# Replacements in a nanobody modelled against ribosomal protein uL22

The target was the bacterial large ribosomal subunit protein uL22: MEIKAQLNYFRVSPRKARAVAQLVVGLPVNTAITQLTFARKRSVPALVKLLKSAIANAKNNFRLDSKNLYVKEFRIDEAPPLKRHMPRARGRATPIKKRGSHISLVLEETKPKTQEKLKNRRNKKINT

The binder began as this nanobody, numbered sequentially along the chain: EVQLVESGGGLVQAGGSLRLSCVASGIIIETRTMAWYRQPPGNERDWVATINPVGTVAADSVKGRFTVSRDNAKNTLYLQMNSLEPEDTATYYCWDVKARIWGQGTLVTVSS

A model of the two together, with the target as the first chain:
């Protein structure tokens, strides 16, 4: 079971946001919040808010226990440049370049023992 | 086809040490995000520690006692467990985040 959340056009440098997001891939969601909070970087509040929003969605809409959720993916992509610049273009006035990030978060429920392998590919390896 | 095989479990006295191994096949573990989980008898599976490309993080209950490492030449993930307590008794599993697969688990029993 995957829980997805996204925040587009977030005003943070993708490079700096990626460095912070990488700290928490593979961690349980509650531990991930703690690790992000310790980093004390400018991107942290938004990343924590997005993470908490996804956790709440998992609990409220899918009845998933947060202790069984981990961060599967926390991707930061560069947002494409907006065609509508906010600054008024007067002659060669420098457009205000607001670098943005598209933030994609995937939470996943921890799976039980391997006796149920749910892959599309045939997984009939020789067990004997 | 990805397989993870845990080994190294057994019976150990409180205060003792044990090293678990998770041998991987079908993947190269060098830069993967992998984790150790444990399931105490009759209880839910608990996260123990994760290794990702930037480092390792361990649960508070085992911090300072358990260390995750890997040997890339043997394609093997390790969990070094020191100062074991009876509360550490559980079946231990390794987990690969990308492949989303568990091993069969290895039982660790810590007696007082």
């Amino acid at each position: 079971m995957e829980i997805k959340a996204q925040l587009n056009y977030f005003r943070v440098s993708p490079r700096k946001a990626r460095a912070v997001a990488q700290l928490v891939v593979g961690l349980p969601v509650n531990t991930a919040i703690t690790q992000l909070t310790f980093a004390r970087k400018r991107s942290v509040p938004a990343l924590v808010k997005l993470l908490k929003s996804a956790i709440a969605n998992a609990k409220n809409n899918f009845r998933l226990d947060s202790k069984n959720l981990y961060v599967k993916e926390f991707r930061i992509d560069e947002a494409p440049p907006l065609k509508r610049h906010m600054p008024r273009a007067r002659g060669r006035a420098t457009p205000i370049k607001k670098r943005g990030s598209h933030i994609s978060l995937v939470l996943e429920e921890t799976k039980p023992k391997t006796q149920e392998k749910l892959k599309n590919r045939r997984n009939k390896k020789i067990n004997t | 086809e990805v397989q993870l095989v845990e080994s190294g479990g057994g019976l150990v006295q409180a205060g003792g040490s044990l090293r678990l191994s998770c041998v991987a096949s079908g993947i190269i573990i060098e830069t993967r995000t992998m984790a150790w989980y444990r399931q105490p008898p009759g209880n839910e599976r608990d996260w123990v520690a994760t290794i990702n490309p930037v480092g390792t993080v361990a649960a508070d209950s085992v911090k300072g006692r358990f260390t995750v490492s890997r040997d890339n030449a043997k394609n093997t993930l390790y969990l070094q467990m020191n100062s074991l307590e009876p509360e550490d008794t559980a079946t231990y599993y390794c987990w690969d985040v990308k492949a989303r697969i568990w091993g069969q688990g290895t039982l660790v029993t810590v007696s007082s």

All structures and effects on binding were computed, with each outcome reflecting how a predicted interface was rated rather than any measurement.

## Ala99→Val/Arg100→Lys

In the binder's CDR3, Ala99 had no persistent target contact, while Arg100 formed a salt bridge with target Glu108 and lay near the like-charged target Lys72. The modelled interaction was essentially unchanged, and the starting design remained the incumbent. Lys100 kept the salt bridge and Val99 stayed clear of the target, suggesting that either cation could serve at position 100.

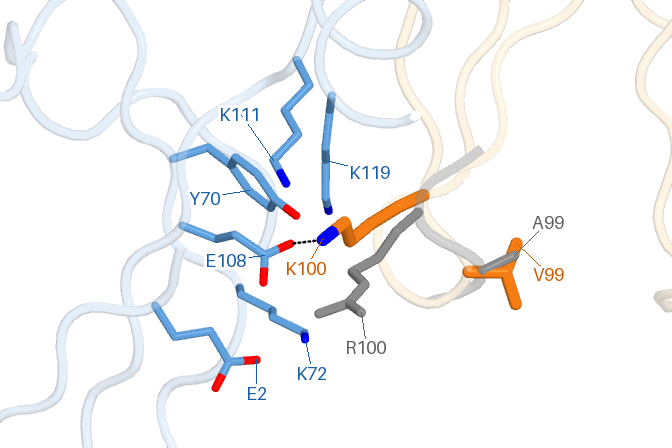
Arg100→Lys/Ala99→Val near target Tyr70, Lys72 and Glu108, with old side chains in gray, new ones in orange and target residues in blue. Only one of the repeated predictions is pictured each time, with dashes for its possible hydrogen bonds; some don't hold up in repeat predictions, and the text doesn't count them.

## Thr50→Leu/Ile101→Arg

Thr50 in CDR2 hydrogen-bonded to the backbone of target Gly26 and rested against that residue and Leu27. Ile101 in CDR3 made no lasting contact. The variant came out behind in the prediction and was dropped. It had no reliable binding pose. Leucine lacks threonine's hydroxyl, a plausible cost beside exposed backbone, although Arg101 may have contributed.

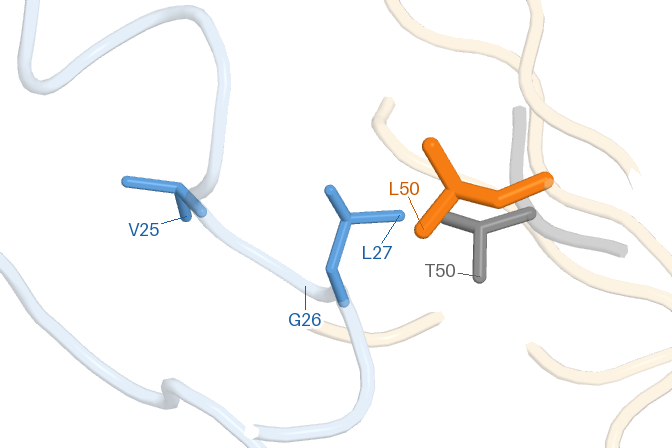
Thr50→Leu beside target Val25, Gly26 and Leu27.

## Asn52→Ser/Val57→Leu/Ala99→Phe

In CDR2, Asn52 hydrogen-bonded to the backbone of target Val25, and Val57 lay against target Leu27 and Gln35. Ala99 was not engaged. These replacements were expected to reduce affinity sharply and were not kept. The binder could not be placed with confidence. Serine may have been too short to reach the backbone, but its effect was inseparable from the others.

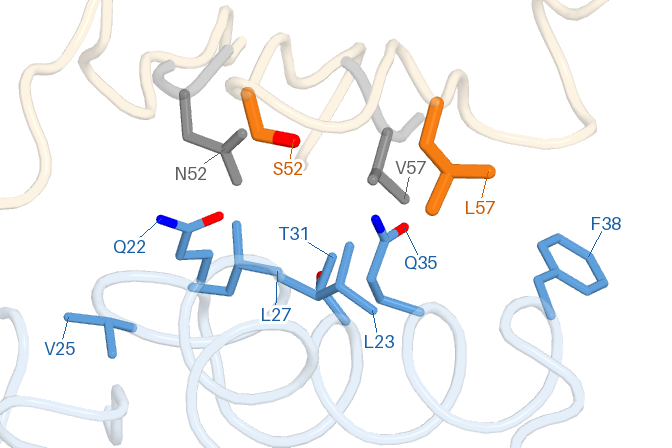
Val57→Leu/Asn52→Ser with target Val25, Leu27 and Gln35.

## Thr33→Lys/Val97→Ile/Ala99→Asp

Thr33 in CDR1 only grazed target Val25 and Gly26. In CDR3, Val97 sat against target Tyr70 and Lys72, and Ala99 was free of the target. The variant scored far below the incumbent in the prediction. No dependable pose emerged, leaving it unclear whether the new charges or the extra bulk at 97 mattered more.

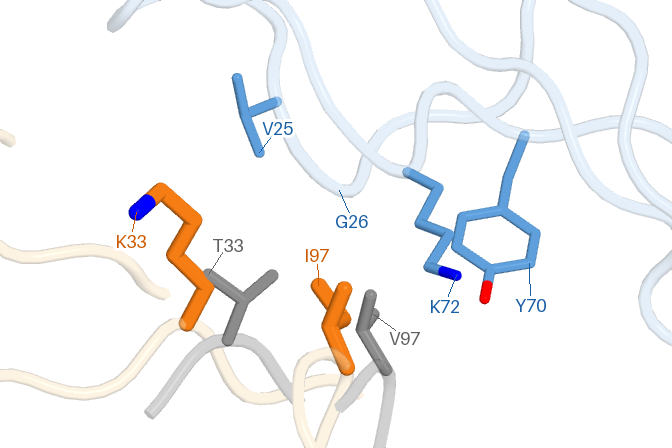
Val97→Ile/Thr33→Lys with target Val25, Gly26, Tyr70 and Lys72.

## Asn52→Leu/Val57→Leu/Arg100→Thr

The original residues supplied a hydrogen bond to the target's Val25 backbone (Asn52), packing against its Leu27 and Gln35 (Val57), and a salt bridge to its Glu108 (Arg100). The modelled interaction became much weaker, and the incumbent stood. The pose was uncertain. Leu52 could not form a side-chain hydrogen bond, which offered one explanation among several simultaneous changes.

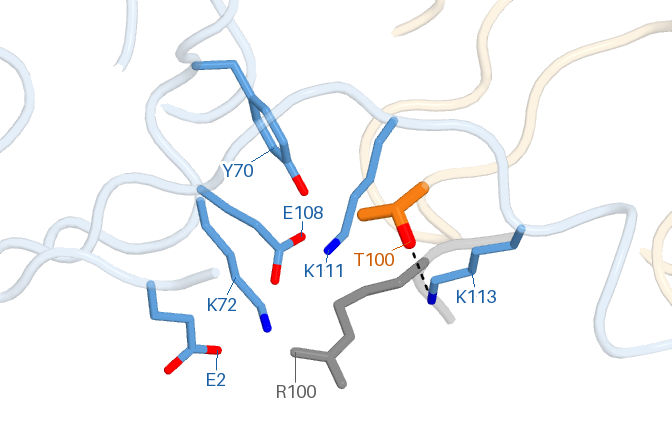
Arg100→Thr near target Tyr70, Lys72 and Glu108.

## Val97→Tyr/Ile101→Trp

Both replacements put aromatic rings into CDR3, where Val97 had touched target Tyr70 and Lys72 and Ile101 had no regular partner. The variant fell far behind in the prediction and was discarded. Without a credible pose the cause stayed open, though tyrosine may have crowded a space that fitted valine.

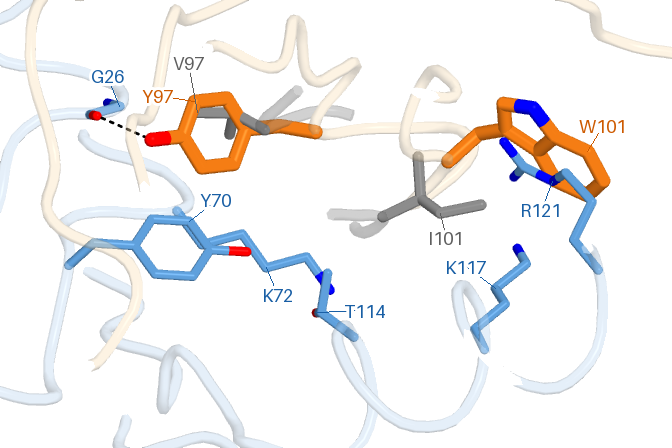
Val97→Tyr/Ile101→Trp with target Gly26, Tyr70, Lys72 and Lys117.

## Thr50→His/Ile101→Tyr

Thr50 had hydrogen-bonded to target Gly26 and packed against the loop there, whereas Ile101 lay outside the steady interface. A large loss of affinity was predicted, so neither replacement was retained. No binding arrangement was well supported. Histidine can form hydrogen bonds, but its ring may not have fitted so close to the target backbone.

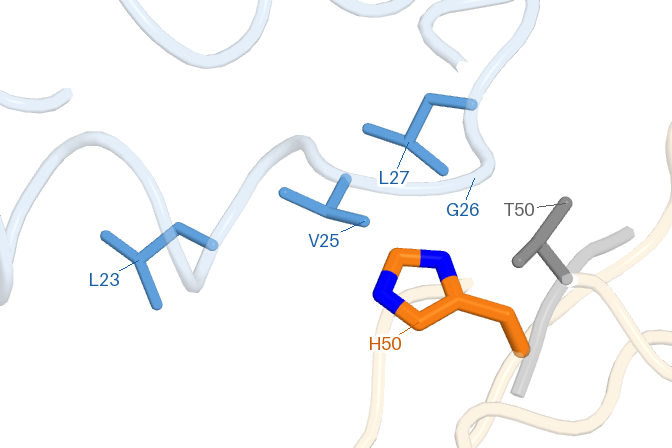
Thr50→His beside target Val25, Gly26 and Leu27.

## Thr50→Asn/Asn52→His/Val54→Ile

All these positions lay in CDR2. Thr50 and Asn52 had bonded to the backbone of target Gly26 and Val25, respectively, and Val54 had leaned on helical target residues Gln22 and Leu23. The variant scored far below the incumbent in the prediction and was set aside. Its placement was unresolved. Positions 50 and 52 remained polar, hinting that side-chain geometry mattered as well as polarity.

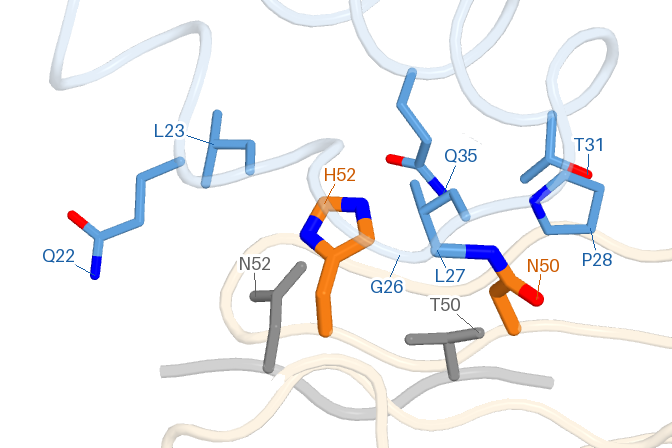
Thr50→Asn/Asn52→His with target Gln22, Leu23, Gly26 and Leu27.

## Asn52→Met/Val54→Leu/Trp95→Asp

Asn52 had bonded to the target's Val25 backbone, Val54 had contacted its Gln22 and Leu23, and Trp95 in CDR3 had packed against its strand residue Tyr70. The modelled interaction weakened greatly, leaving the incumbent in place. No trustworthy pose was found. Losing either the amide at 52 or the aromatic surface at 95 could have accounted for this.

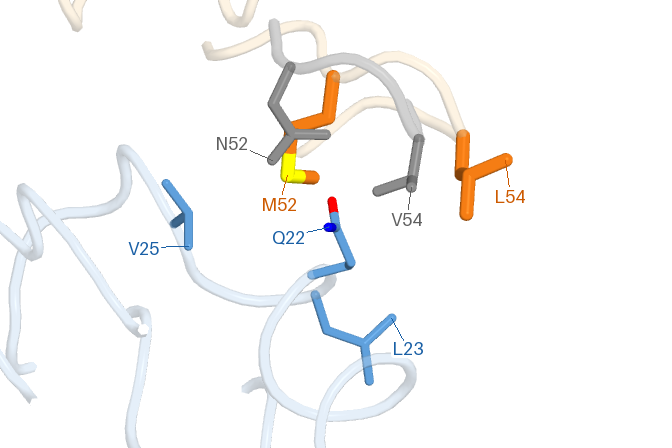
Asn52→Met/Val54→Leu with target Gln22, Leu23 and Val25.

## Thr33→Lys/Thr50→Ile

Both threonines faced the same target loop, Thr33 brushing Val25 and Gly26 and Thr50 bonding to the Gly26 backbone. This pair came out far behind in the prediction and was not carried forward. The pose was again unreliable. Isoleucine kept threonine's branching without its hydroxyl, and lysine brought a long, charged chain toward an uncharged loop; either could have been costly.

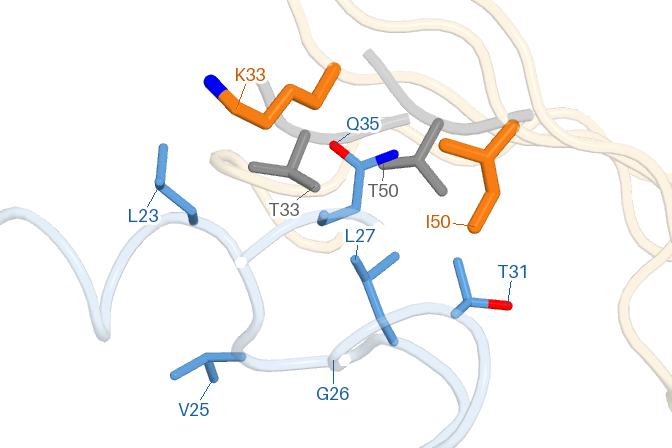
Thr50→Ile/Thr33→Lys with target Val25, Gly26 and Leu27.

## Asn52→Pro/Ala99→Val

Asn52 had been the hydrogen-bond partner of target Val25, while Ala99 had no stable contact. The variant was expected to reduce affinity greatly and was rejected. It yielded no convincing pose. Because Val99 had appeared in an earlier neutral variant, suspicion fell on Pro52, which cannot donate a hydrogen bond and might have distorted CDR2.

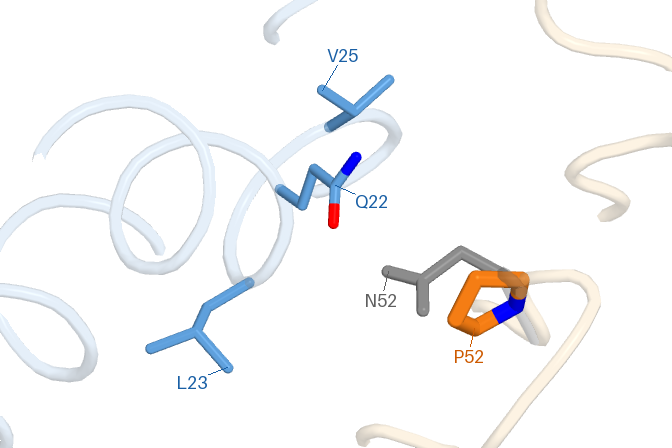
Asn52→Pro near target Gln22, Leu23 and Val25, with the variant laid onto the earlier design's pose.

## Thr33→Tyr/Val57→Thr

Thr33 had been in marginal contact with target Val25 and Gly26, and Val57 had packed against target Leu27 and Gln35. The modelled interaction was weaker, and the starting design remained the incumbent. Tyr33 packed against Val25, and Thr57 kept valine's partners, so the contacts did not explain the decline. A hydroxyl at 57 may have been a poor match for the nonpolar Leu27.

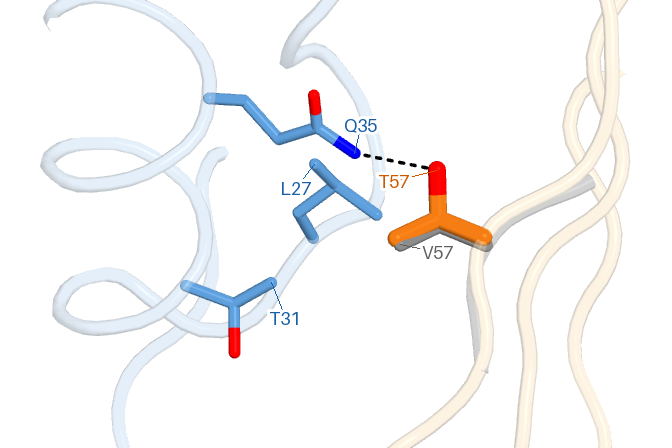
Val57→Thr with target Leu27, Thr31 and Gln35.

## Gly55→Gln/Ala99→Leu

Neither Gly55 in CDR2 nor Ala99 in CDR3 had made a consistent target contact. The replacements were expected to enhance affinity, and the variant became the incumbent. Gln55 packed against target Leu23 and hydrogen-bonded to its backbone, and binder Asn52 gained a bond to the same residue's backbone. Leu99 remained unengaged. The gain therefore probably came from fuller bonding between CDR2 and the target helix, although the replacements were not tested separately.

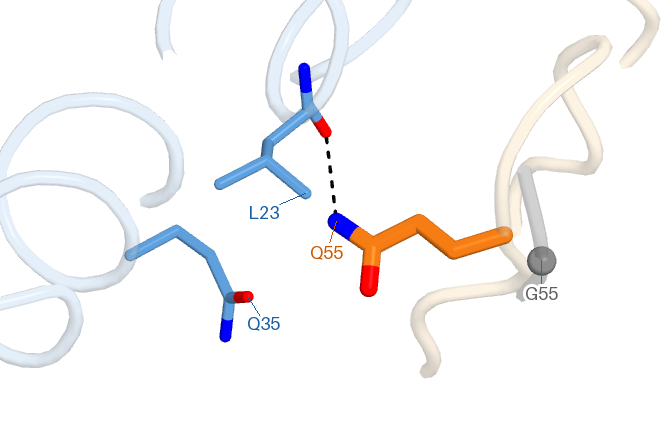
Gly55→Gln with target Leu23 and Gln35.

## Thr33→Ser/Thr50→Ile/Val57→Leu

In the new incumbent, Thr33 packed against target Val25, Thr50 bonded to the target's Gly26 backbone, and Val57 met its Leu27 and Gln35. The variant scored below that design in the prediction and was dropped.

Ile50 and Leu57 preserved their packing, but the Gly26 hydrogen bond disappeared and Ser33 hardly reached Val25. Elsewhere, binder Trp47 gained contact with target Leu27, Arg100 bonded to the target's Lys111 backbone, and Trp102 switched its backbone partner from target Lys111 to Thr110. These adjustments apparently did not offset the looser hold on the Val25–Gly26 loop.

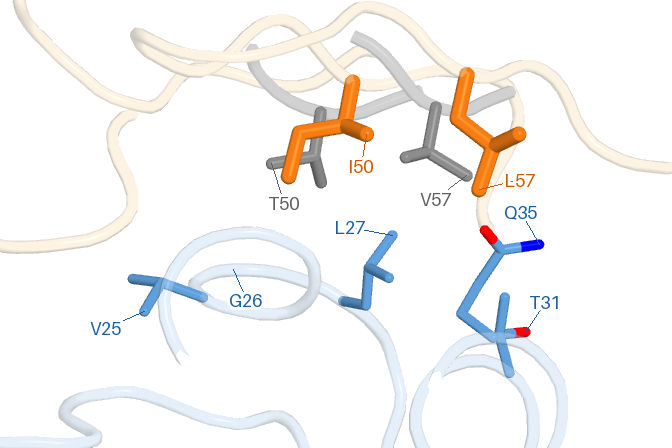
Thr50→Ile/Val57→Leu with target Gly26, Leu27 and Gln35.

## Thr33→Phe/Gln55→Leu

Thr33 had rested on target Val25, and Gln55 had both packed against target Leu23 and bonded to its backbone. The modelled interaction became far weaker, so the incumbent was retained. Phe33 and Leu55 still touched the same residues, but the Leu23 backbone lost its bonds to binder positions 55 and 52, and framework Arg45 lost contact with target Pro112. Nonpolar packing seemed unable to substitute for the amide at 55, though the ring at 33 may also have hurt.

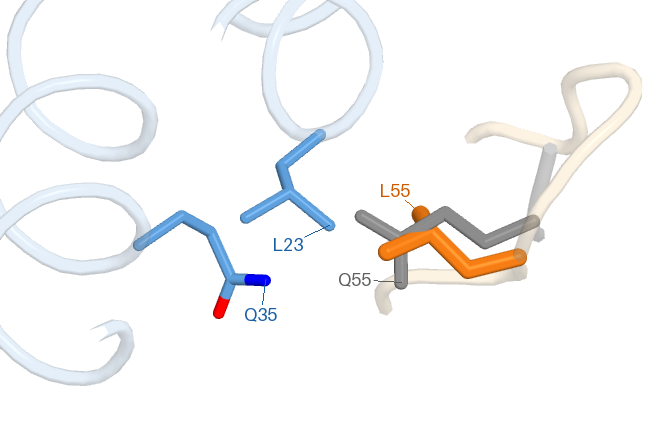
Gln55→Leu with target Leu23 and Gln35.

## Ile28→Ala/Val54→Ala/Arg100→Ser

Ile28 in CDR1 had no sustained contact, and Val54 lay against target Gln22 and Leu23. Arg100 formed a salt bridge with target Glu108 and bonded to the target's Glu109 backbone. The variant came out ahead in the prediction and became the incumbent, with all its replacements carried forward.

Ala28 stayed out of the interface, and Ala54 kept valine's partners. Ser100 gave up the salt bridge but hydrogen-bonded to target Tyr70, Lys72 and Glu108. A small, neutral hydroxyl may have suited this site of mixed charge better than a long cation, although no replacement could be credited alone.

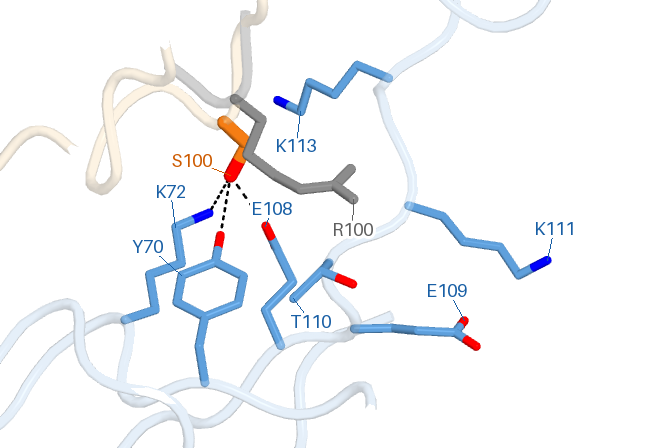
Arg100→Ser with target Tyr70, Lys72, Glu108 and Glu109.

## Gln55→Trp/Val97→Asp/Leu99→Gln

Gln55 now bonded to the target's Leu23 backbone and to its Gln35, Val97 packed against target Gly26, Tyr70 and Lys72, and Leu99 just brushed target Lys113. A steep fall in affinity was predicted, and the variant was discarded.

The binder adopted a different pose. Trp55 lay against target Pro28, Tyr70 and Thr110 and bonded to the Lys67 backbone. The backbone of Asp97 bonded to target Gln35, and Gln99 had no steady partner. Removing the amide at 55 and the nonpolar contact at 97 probably undermined the original arrangement.

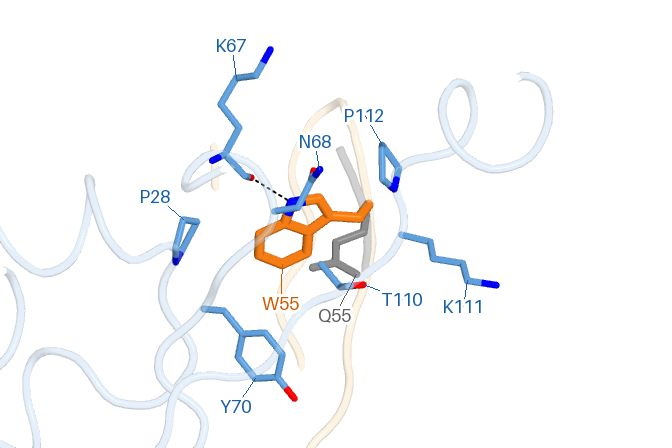
Gln55→Trp with target Pro28, Lys67, Tyr70 and Thr110, showing the old binder laid onto the variant's pose.

## Val57→Phe/Val97→Leu

Val57 had packed against target Leu27 and Gln35, and Val97 against target Gly26, Tyr70 and Lys72. The variant scored far below the incumbent in the prediction and was not kept. Phe57 retained its partners, but Leu97 lost Lys72 and the pose shifted. Binder Thr33 left target Val25, and Thr50 lost both its bond and its packing to Gly26. The larger side chains may have pushed the binder away from that loop.

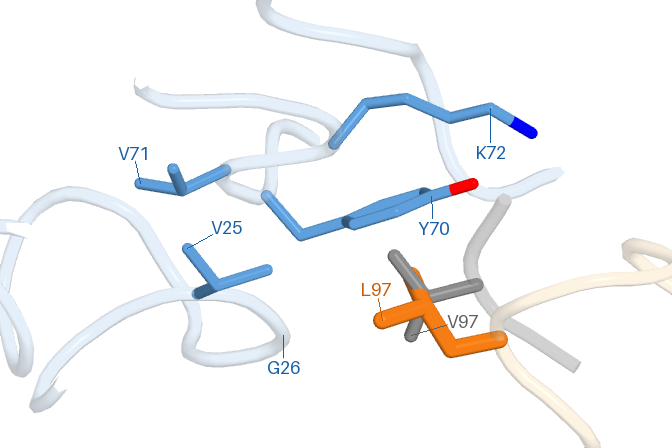
Val97→Leu with target Gly26, Tyr70 and Lys72.

## The resulting design and the target's preferences

The best design carried Ile28→Ala/Val54→Ala/Gly55→Gln/Ala99→Leu/Arg100→Ser. It came out far ahead of the starting nanobody in the prediction, with a moderately confident interface.

Its sequence was: EVQLVESGGGLVQAGGSLRLSCVASGIAIETRTMAWYRQPPGNERDWVATINPAQTVAADSVKGRFTVSRDNAKNTLYLQMNSLEPEDTATYYCWDVKLSIWGQGTLVTVSS

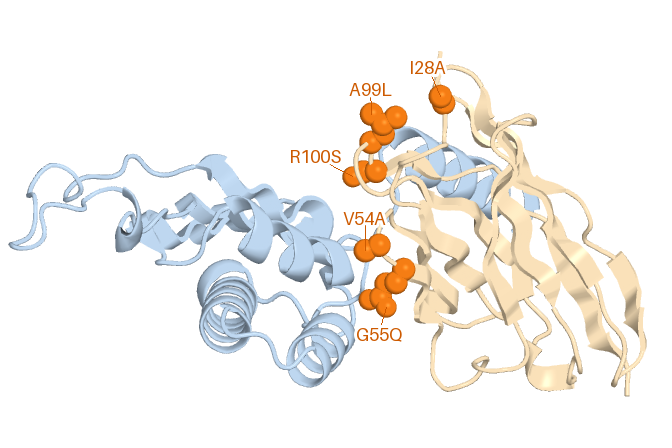
The whole final complex, with the target in pale blue, the binder in pale orange and side chains that differ from the start as orange spheres.

The predictions favored polar CDR2 side chains that could reach the target backbone from Gln22 to Gly26. Binder Thr50 bonded to Gly26, Asn52 to Gln22, Leu23 and Val25, and Gln55 to Leu23 as well as to target Gln35. Every variant that replaced Thr50, Asn52 or Gln55 fell behind, even with polar substitutes at 50 and 52.

Compact side chains were favored around these bonds: Thr33 against target Val25, Ala54 against Gln22 and Leu23, Val57 against Leu27 and Gln35, and Val97 against Gly26, Tyr70 and Lys72. Beside the target's strands, binder Trp95 packed against Tyr70, and neutral Ser100 served the Tyr70, Lys72 and Glu108 cluster without a salt bridge.

The binder's framework, which was never varied, completed the interface. Trp47 met target Pro28 and Thr31, Tyr37 met Thr110, Arg45 and Trp102 met Pro112, and Glu44 formed a salt bridge with Lys67.

Since replacements were always combined, individual assignments remained inferences. On that basis, the predictions favored keeping the backbone hydrogen bonds and avoiding larger residues at binder positions 33, 57 and 97, or purely nonpolar ones at 50, 52 and 55.